# Changing a minibinder against a YHS domain protein

Our target is a YHS domain-containing protein from Gammaproteobacteria.

Target sequence: MKILSILSPLKTLALLAAFSFSSLSFAGVEVQTDENNVTLAGYDAVAYFTENAPVEGDSNISTVHNGAIYHFSSVANRDTFNANPEKYAPQFGGYCAYGTSLGKKFAVNGKAFELIDGKLYVQKSEVVQEVWSENTQANLAAANANWPKIKGIAADKL

Starting binder: QEEEEDEDEAFEREFEKKELERILIRLMKKRAKKNGDPEEVIEMIIEFLFGDFSEEEIERMIEKFEKQ

The predicted pose of the binder on its target:
């Protein structure tokens, strides 16, 4: 059946295109990024641990991890991250932890953070961090329960 | 260039904006206790926390809450 043979390549091409778009959604879905695919608002993921402070990264000192661009304030910090990315990557894909406790995905400002048991949590703003801190353990429990359920869902569908 | 704030001016403006945000959240929580409709006010607080409001917009919201 020659007609079926001709249509099969077009259907295959459409399926590959759809699959490719879904893969790109994972990169921007499971990890919070801005319009330039940068995570953590360009803040250095390692500096939160080594300096206990938010430090802006340099766009010329970067790496890609799970489809997102991380900026670092030094080559040493980038090398540290690359040696053990899961140690330094923020929890909940770098989405706002309080937002995650509500079943939502929000961007973060990079300045509002907390280290809890060696894990990095980030918030949309310092005021959101204050609200989170009113009930940290309950909010964390809710965020941990929600994250597996929302991880693969785009922010605008939550 | 003269559109850019220096670091001290930007810090002061961001600090004052955060203080205004705290005031507004306090007013919203106080309203929730009085009206006995906590779910609607919680949703309003969430929409405010995750919205992108200017300092002037926050000031207008505060005035609105203080007059009611």
């Amino acid at each position: 059946m020659k007609i079926l043979s001709i249509l099969s390549p077009l259907k295959t091409l459409a399926l590959l295109a759809a699959f490719s778009f879904s893969s790109l959604s994972f990169a921007g879905v499971e990890v919070q990024t801005d319009e330039n695919n940068v995570t953590l608002a360009g803040y250095d993921a390692v500096a939160y641990f080594t300096e206990n402070a938010p430090v802006e990264g340099d766009s010329n000192i970067s790496t890609v991890h799970n489809g997102a661009i991380y900026h670092f304030s030094s080559v040493a910090n980038r090398d540290t991250f690359n040696a053990n990315p899961e140690k330094y990557a923020p929890q909940f894909g770098g989405y706002c932890a309080y937002g995650t406790s509500l079943g939502k995905k929000f961007a973060v400002n990079g300045k509002a953070f907390e280290l809890i048991d060696g894990k990095l949590y980030v918030q949309k703003s310092e005021v959101v961090q204050e609200v989170w801190s009113e009930n940290t353990q309950a909010n964390l429990a809710a965020a941990n329960a929600n994250w597996p359920k929302i991880k693969g869902i785009a922010a605008d569908k939550l | 260039q003269e559109e850019e704030e220096d670091e001290d001016e930007a810090f002061e403006r961001e600090f004052e904006k955060k203080e205004l945000e705290r005031i507004l959240i306090r007013l919203m929580k106080k309203r929730a206790k009085k009206n006995g409709d906590p779910e609607e006010v919680i949703e309003m607080i969430i929409e405010f926390l995750f919205g992108d409001f200017s300092e002037e917009e926050i000031e207008r919201m505060i005035e609105k809450f203080e007059k009611q």

Every structure and binding outcome we discuss is computed, not measured.

## Tyrosine in place of Lys29

Tyrosine in place of the binder's Lys29 is worth a look, because it impairs predicted binding. In the starting design, our current lead, this first-helix lysine forms a salt bridge with the target's Glu134. The variant has no reliable pose, but the lost positive charge is a plausible cause.

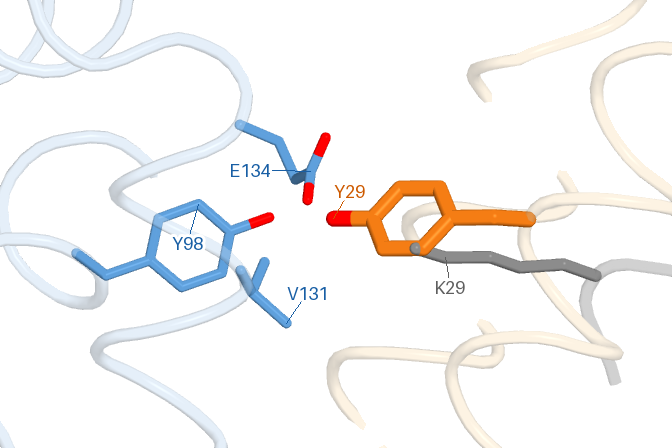
Tyrosine in place of Lys29 near Tyr98, Val131 and Glu134, with the old side chain gray, the new one orange and target residues blue. Each close-up shows one of several predicted models, with close polar atoms joined by dashes; the description keeps to bonds found in a majority of the models.

## Tryptophan in place of Glu14

With tryptophan in place of Glu14, also in the first helix, we get a worse predicted binder than the current lead. The glutamate lies near the target's Glu126, so removing it should ease repulsion. Yet the variant cannot be placed with confidence, and the old contact doesn't explain why.

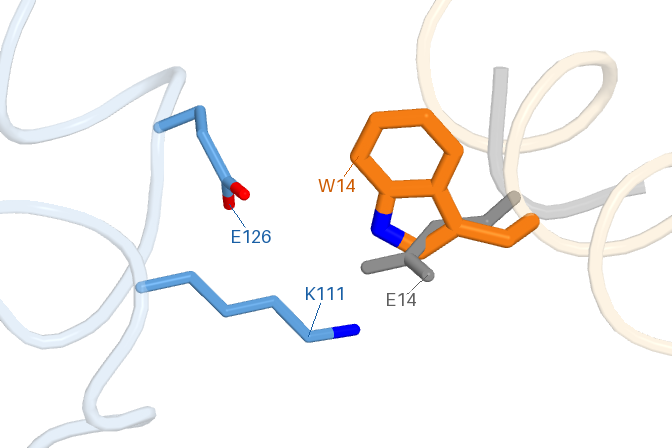
Tryptophan in place of Glu14, with the target's Lys111 and Glu126.

## Tyrosine in place of Glu21, lysine in place of Arg22

With tyrosine replacing Glu21 and lysine replacing Arg22, the complex shows impaired predicted binding. In the current lead, Glu21 rests against the target's Val127, while Arg22 lies along its Glu130 and forms a salt bridge. No dependable pose emerges, and we can't blame either change alone.

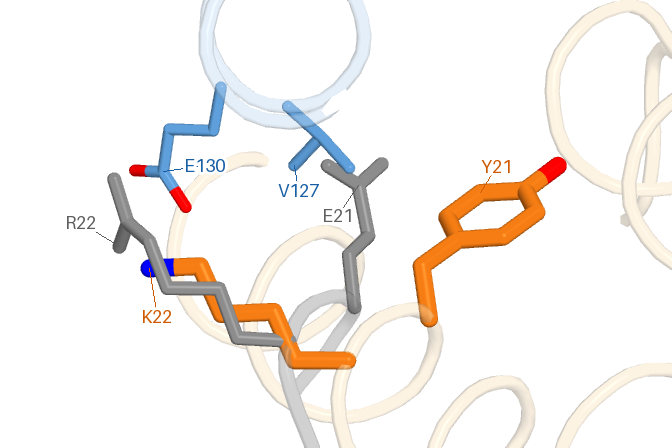
Tyrosine and lysine in place of Glu21 and Arg22, with the target's Val127 and Glu130.

## Isoleucine in place of Phe50

Isoleucine in place of Phe50 deserves a look, because it weakens predicted binding. From the binder's second helix, the phenylalanine nestles among the target's Cys96, Tyr98, Gly99, Phe106, Lys124 and Val128. The variant's pose is uncertain, but a smaller, branched side chain probably can't fill this largely hydrophobic pocket as the flat ring does.

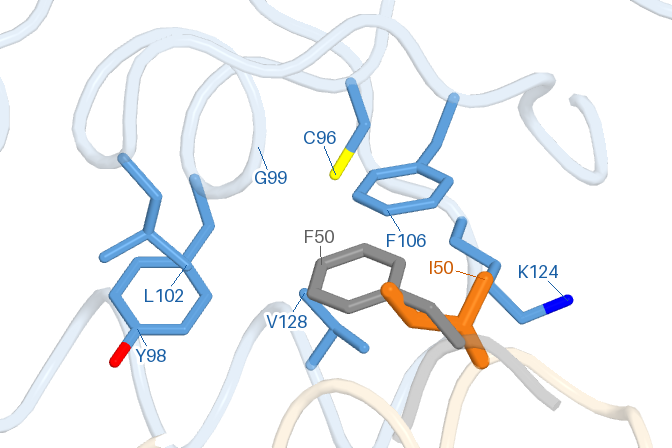
Isoleucine in place of Phe50, laid onto the earlier pose, with target residues including Tyr98, Phe106 and Val128.

## Tyrosine in place of Phe50, histidine in place of Asp52

The variant with tyrosine in place of Phe50 and histidine in place of Asp52 is predicted to bind worse than the current lead. It brings a hydroxyl to the pocket position and removes the loop aspartate that pairs with the target's Lys124. Either could hurt, and we have no trustworthy pose to consult.

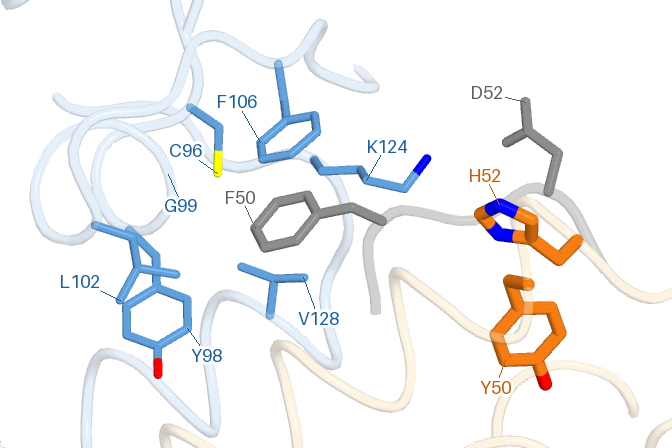
Tyrosine and histidine in place of Phe50 and Asp52, laid onto the earlier pose, with target residues including Tyr98, Phe106 and Lys124.

## Valine in place of Lys29

After valine takes the place of Lys29, modelled binding is impaired, and the pose is again unresolved. Valine and tyrosine differ greatly in size, but neither can form a salt bridge with the target's Glu134, which suggests that charge matters here.

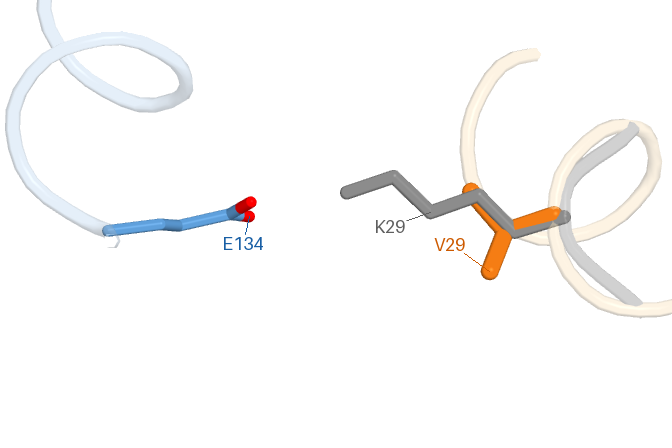
Valine in place of Lys29, laid onto the earlier pose, with the target's Glu134.

## Methionine in place of Ile46

Methionine in place of Ile46 is worth examining, because it lowers predicted binding. This second-helix isoleucine sits against the target's Leu102. Methionine is also hydrophobic, but longer and more flexible, so it may fit less snugly, though no firm pose confirms that.

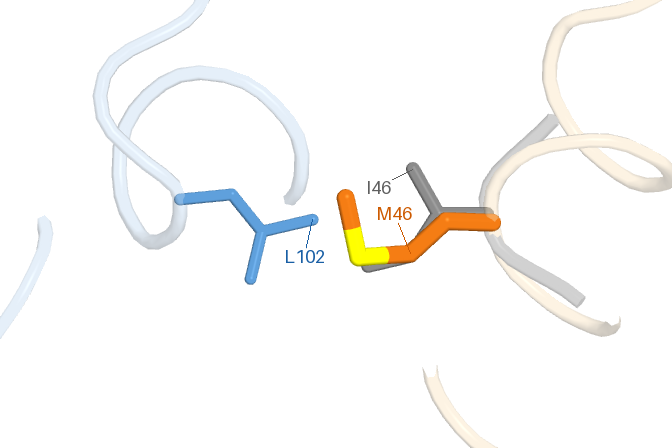
Methionine in place of Ile46, with the target's Leu102.

## Phenylalanine in place of Leu49

Phenylalanine in place of Leu49 gives a poorer predicted binder than the current lead. The leucine, next to the binder's Phe50, leans on the target's Val128. The variant finds no convincing pose; perhaps a rigid ring is the wrong shape for that space.

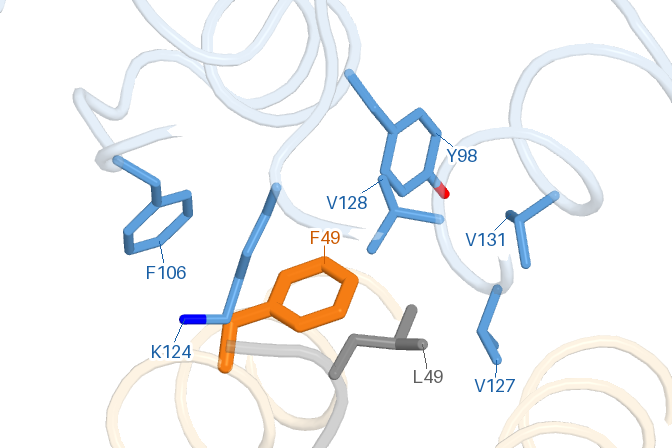
Phenylalanine in place of Leu49, with target residues including Val127, Val128 and Val131.

## Isoleucine in place of Arg22 and Leu49

With isoleucine in place of both Arg22 and Leu49, the complex shows weaker predicted binding. One change removes the charge that pairs with the target's Glu130, and the other reshapes the side chain that meets its Val128. The pose is unreliable, and the two effects can't be separated.

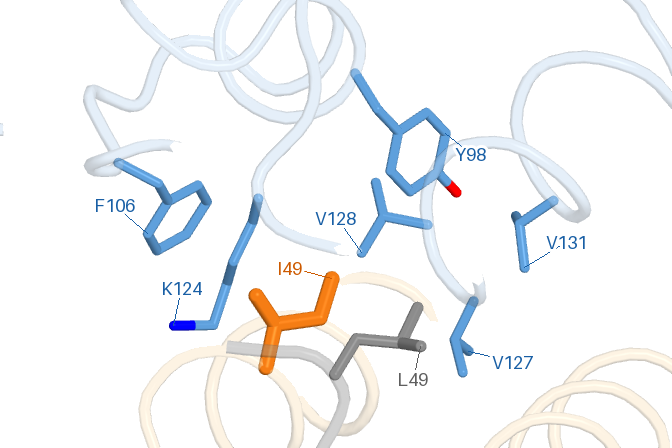
Isoleucine in place of Leu49, with target residues including Val127, Val128 and Val131.

## Leucine in place of Ile46

Leucine in place of Ile46 merits a look, because it impairs predicted binding. It merely moves a branch, yet the model can no longer position the binder confidently. Taken with methionine, this suggests that the contact with the target's Leu102 depends on shape as well as hydrophobicity.

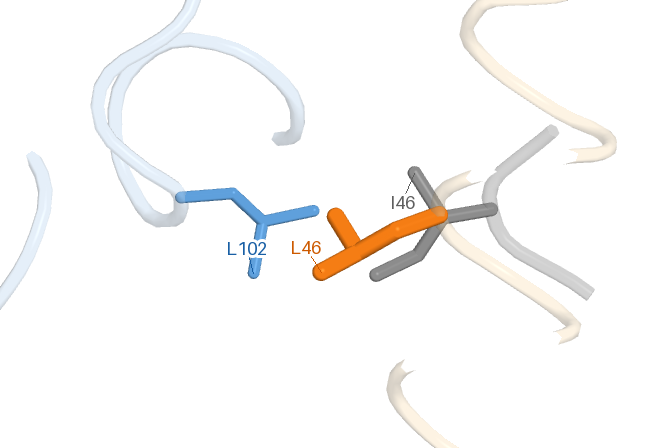
Leucine in place of Ile46, with the target's Leu102.

## Asparagine in place of Lys29, isoleucine in place of Gly51

The variant with asparagine in place of Lys29 and isoleucine in place of Gly51 is a worse predicted binder than the current lead. The salt bridge partner for the target's Glu134 is gone again, and a loop glycine that only grazes the target's Lys124 becomes bulky and less flexible. Either might account for the lack of a settled pose.

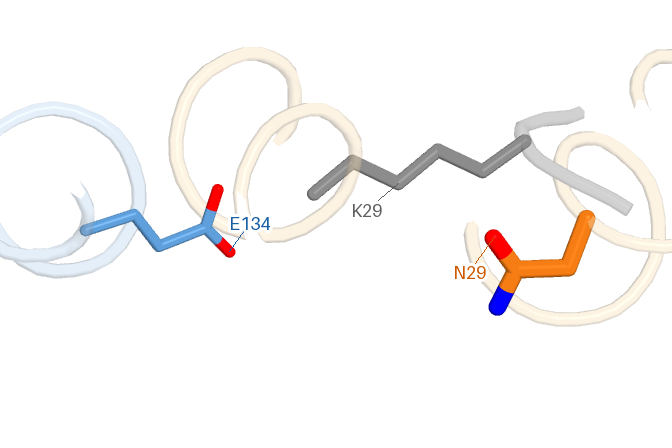
Asparagine in place of Lys29, laid onto the earlier pose, with the target's Glu134.

## Asparagine in place of Lys18

After asparagine takes the place of Lys18, the complex shows greatly improved predicted binding. The first-helix lysine lies against the target's Glu126 and Val127, forming a salt bridge with the glutamate. Asparagine keeps only the Val127 contact, and the binder's Leu49 now reaches that valine too.

So giving up a salt bridge can pay. My inference is that the shorter side chain lets the binder settle better around the target's Val127. This variant becomes the current lead.

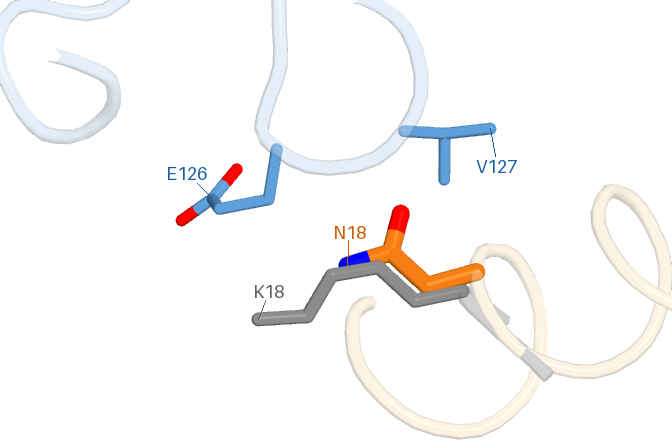
Asparagine in place of Lys18, with the target's Glu126 and Val127.

## Arginine in place of Ile42, valine in place of Glu55

Arginine in place of Ile42, together with valine in place of Glu55, is worth a look, because the pair improves predicted binding. Neither original residue touches the target consistently. Arg42, in the second helix, just brushes the target's Leu102, while Val55, in the third, still makes no lasting contact. These contacts don't explain the gain, and neither change can claim it alone. We carry both into the current lead.

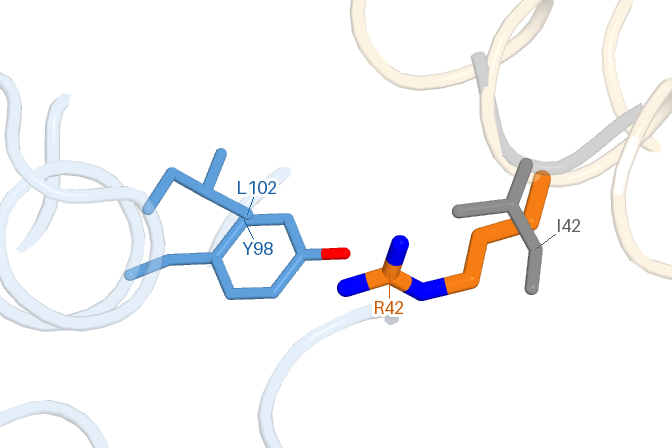
Arginine in place of Ile42, with the target's Tyr98 and Leu102.

## Lysine in place of Glu21

Lysine in place of Glu21 makes a far worse predicted binder than the current lead. The glutamate rests on the target's Val127, which lysine hardly reaches. The binder's Leu49 gains contact with the target's Tyr98, but the target's Lys124 loses both its backbone hydrogen bond with Leu49 and its salt bridge with the binder's Asp52. Glu21 may therefore help seat the wider interface, and we keep it.

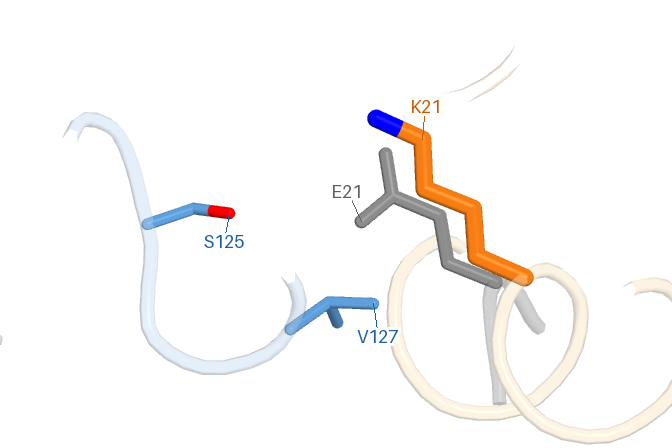
Lysine in place of Glu21, with the target's Ser125 and Val127.

## Lysine in place of Arg22 and Arg42

With lysine in place of both Arg22 and Arg42, the complex shows sharply impaired predicted binding. Locally, all looks well. Lys22 retains the contacts with the target's Val127 and Glu130, salt bridge included, and Lys42 lies against the target's Leu102 and hydrogen bonds to its backbone.

But the whole binder shifts. Its Ile25 meets the target's Val131, and its Ile45 and Leu49 meet the target's Tyr98. Meanwhile, Leu49 leaves the target's Val127, and the binder's Glu14 moves away from the target's Glu126 and loses a salt bridge that the current lead makes with the target's Lys111. The new contacts apparently don't repay the losses. We can't tell which change is responsible, and both arginines stay.

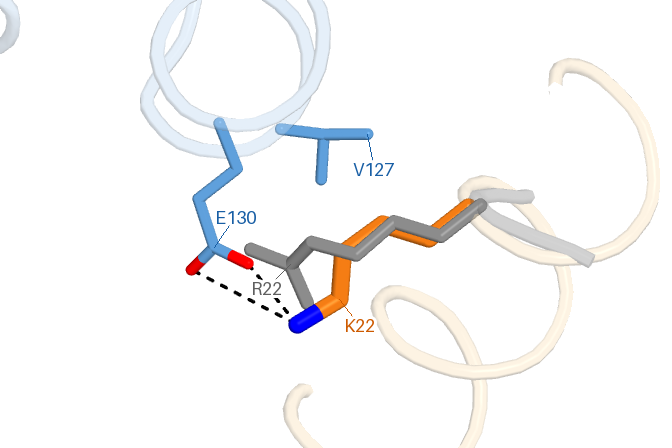
Lysine in place of Arg22, with the old binder laid onto the new pose, beside the target's Val127 and Glu130.

## Asparagine in place of Asp6, threonine in place of Asn35

Asparagine in place of Asp6, with threonine in place of Asn35, is worth examining, because the pair leaves predicted binding about the same. Both first-helix positions lack steady target contact before and after, which fits that result. The current lead stands.

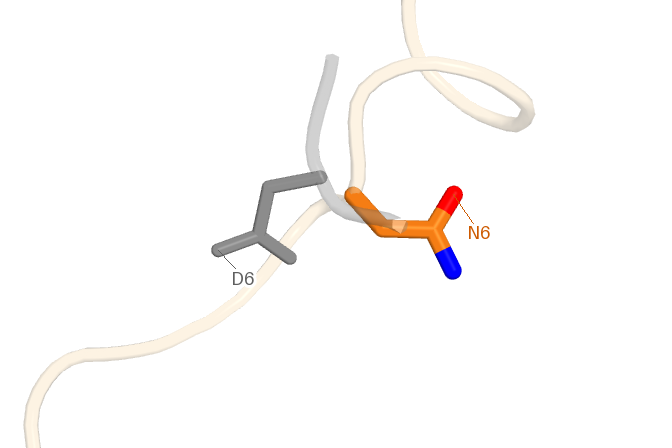
Asparagine in place of Asp6, with no target residue close enough to draw.

## What this target wants

The best design carries asparagine in place of Lys18, arginine in place of Ile42 and valine in place of Glu55. It has a confidently modelled interface and is predicted to bind far better than the starting design.

Final binder: QEEEEDEDEAFEREFEKNELERILIRLMKKRAKKNGDPEEVREMIIEFLFGDFSVEEIERMIEKFEKQ

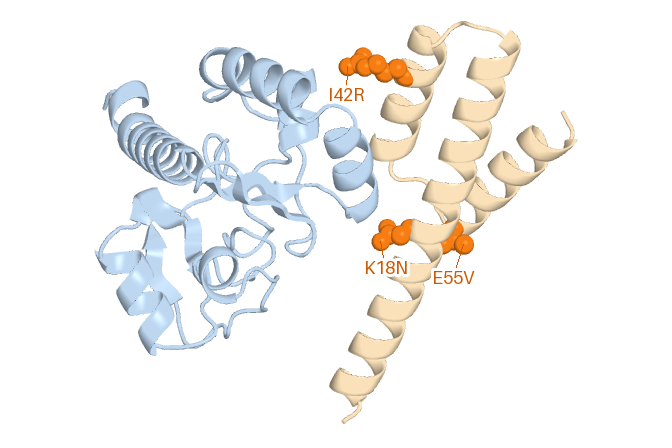
The final complex, with the target pale blue, the binder pale orange and the changed side chains as orange spheres.

The predictions favor a closely fitted hydrophobic core on the binder's second helix. Phe50 fills the pocket formed by the target's Cys96, Tyr98, Leu102, Phe106, Lys124 and Val128. The binder's Ile46 covers the target's Tyr98 and Leu102, and its Leu49 meets the target's Val127, Val128 and Val131, with a backbone hydrogen bond to Lys124. Even conservative replacements fare worse at these positions.

Around that core, the predictions favor positive binder residues at 22 and 29, facing the target's Glu130 and Glu134, and negative ones at 14 and 52, facing its Lys111 and Lys124. The evidence for Arg22 and Asp52 comes only from paired changes, as does the support for Arg42 and Val55. Beside the target's Val127, they favor a short, neutral asparagine at binder position 18 and glutamate at 21.

On this evidence, avoid lysine at binder positions 18 and 21, tryptophan at 14, an uncharged residue at 29, and reshaping the core. And judge each salt bridge by what it does for the fit of the whole binder.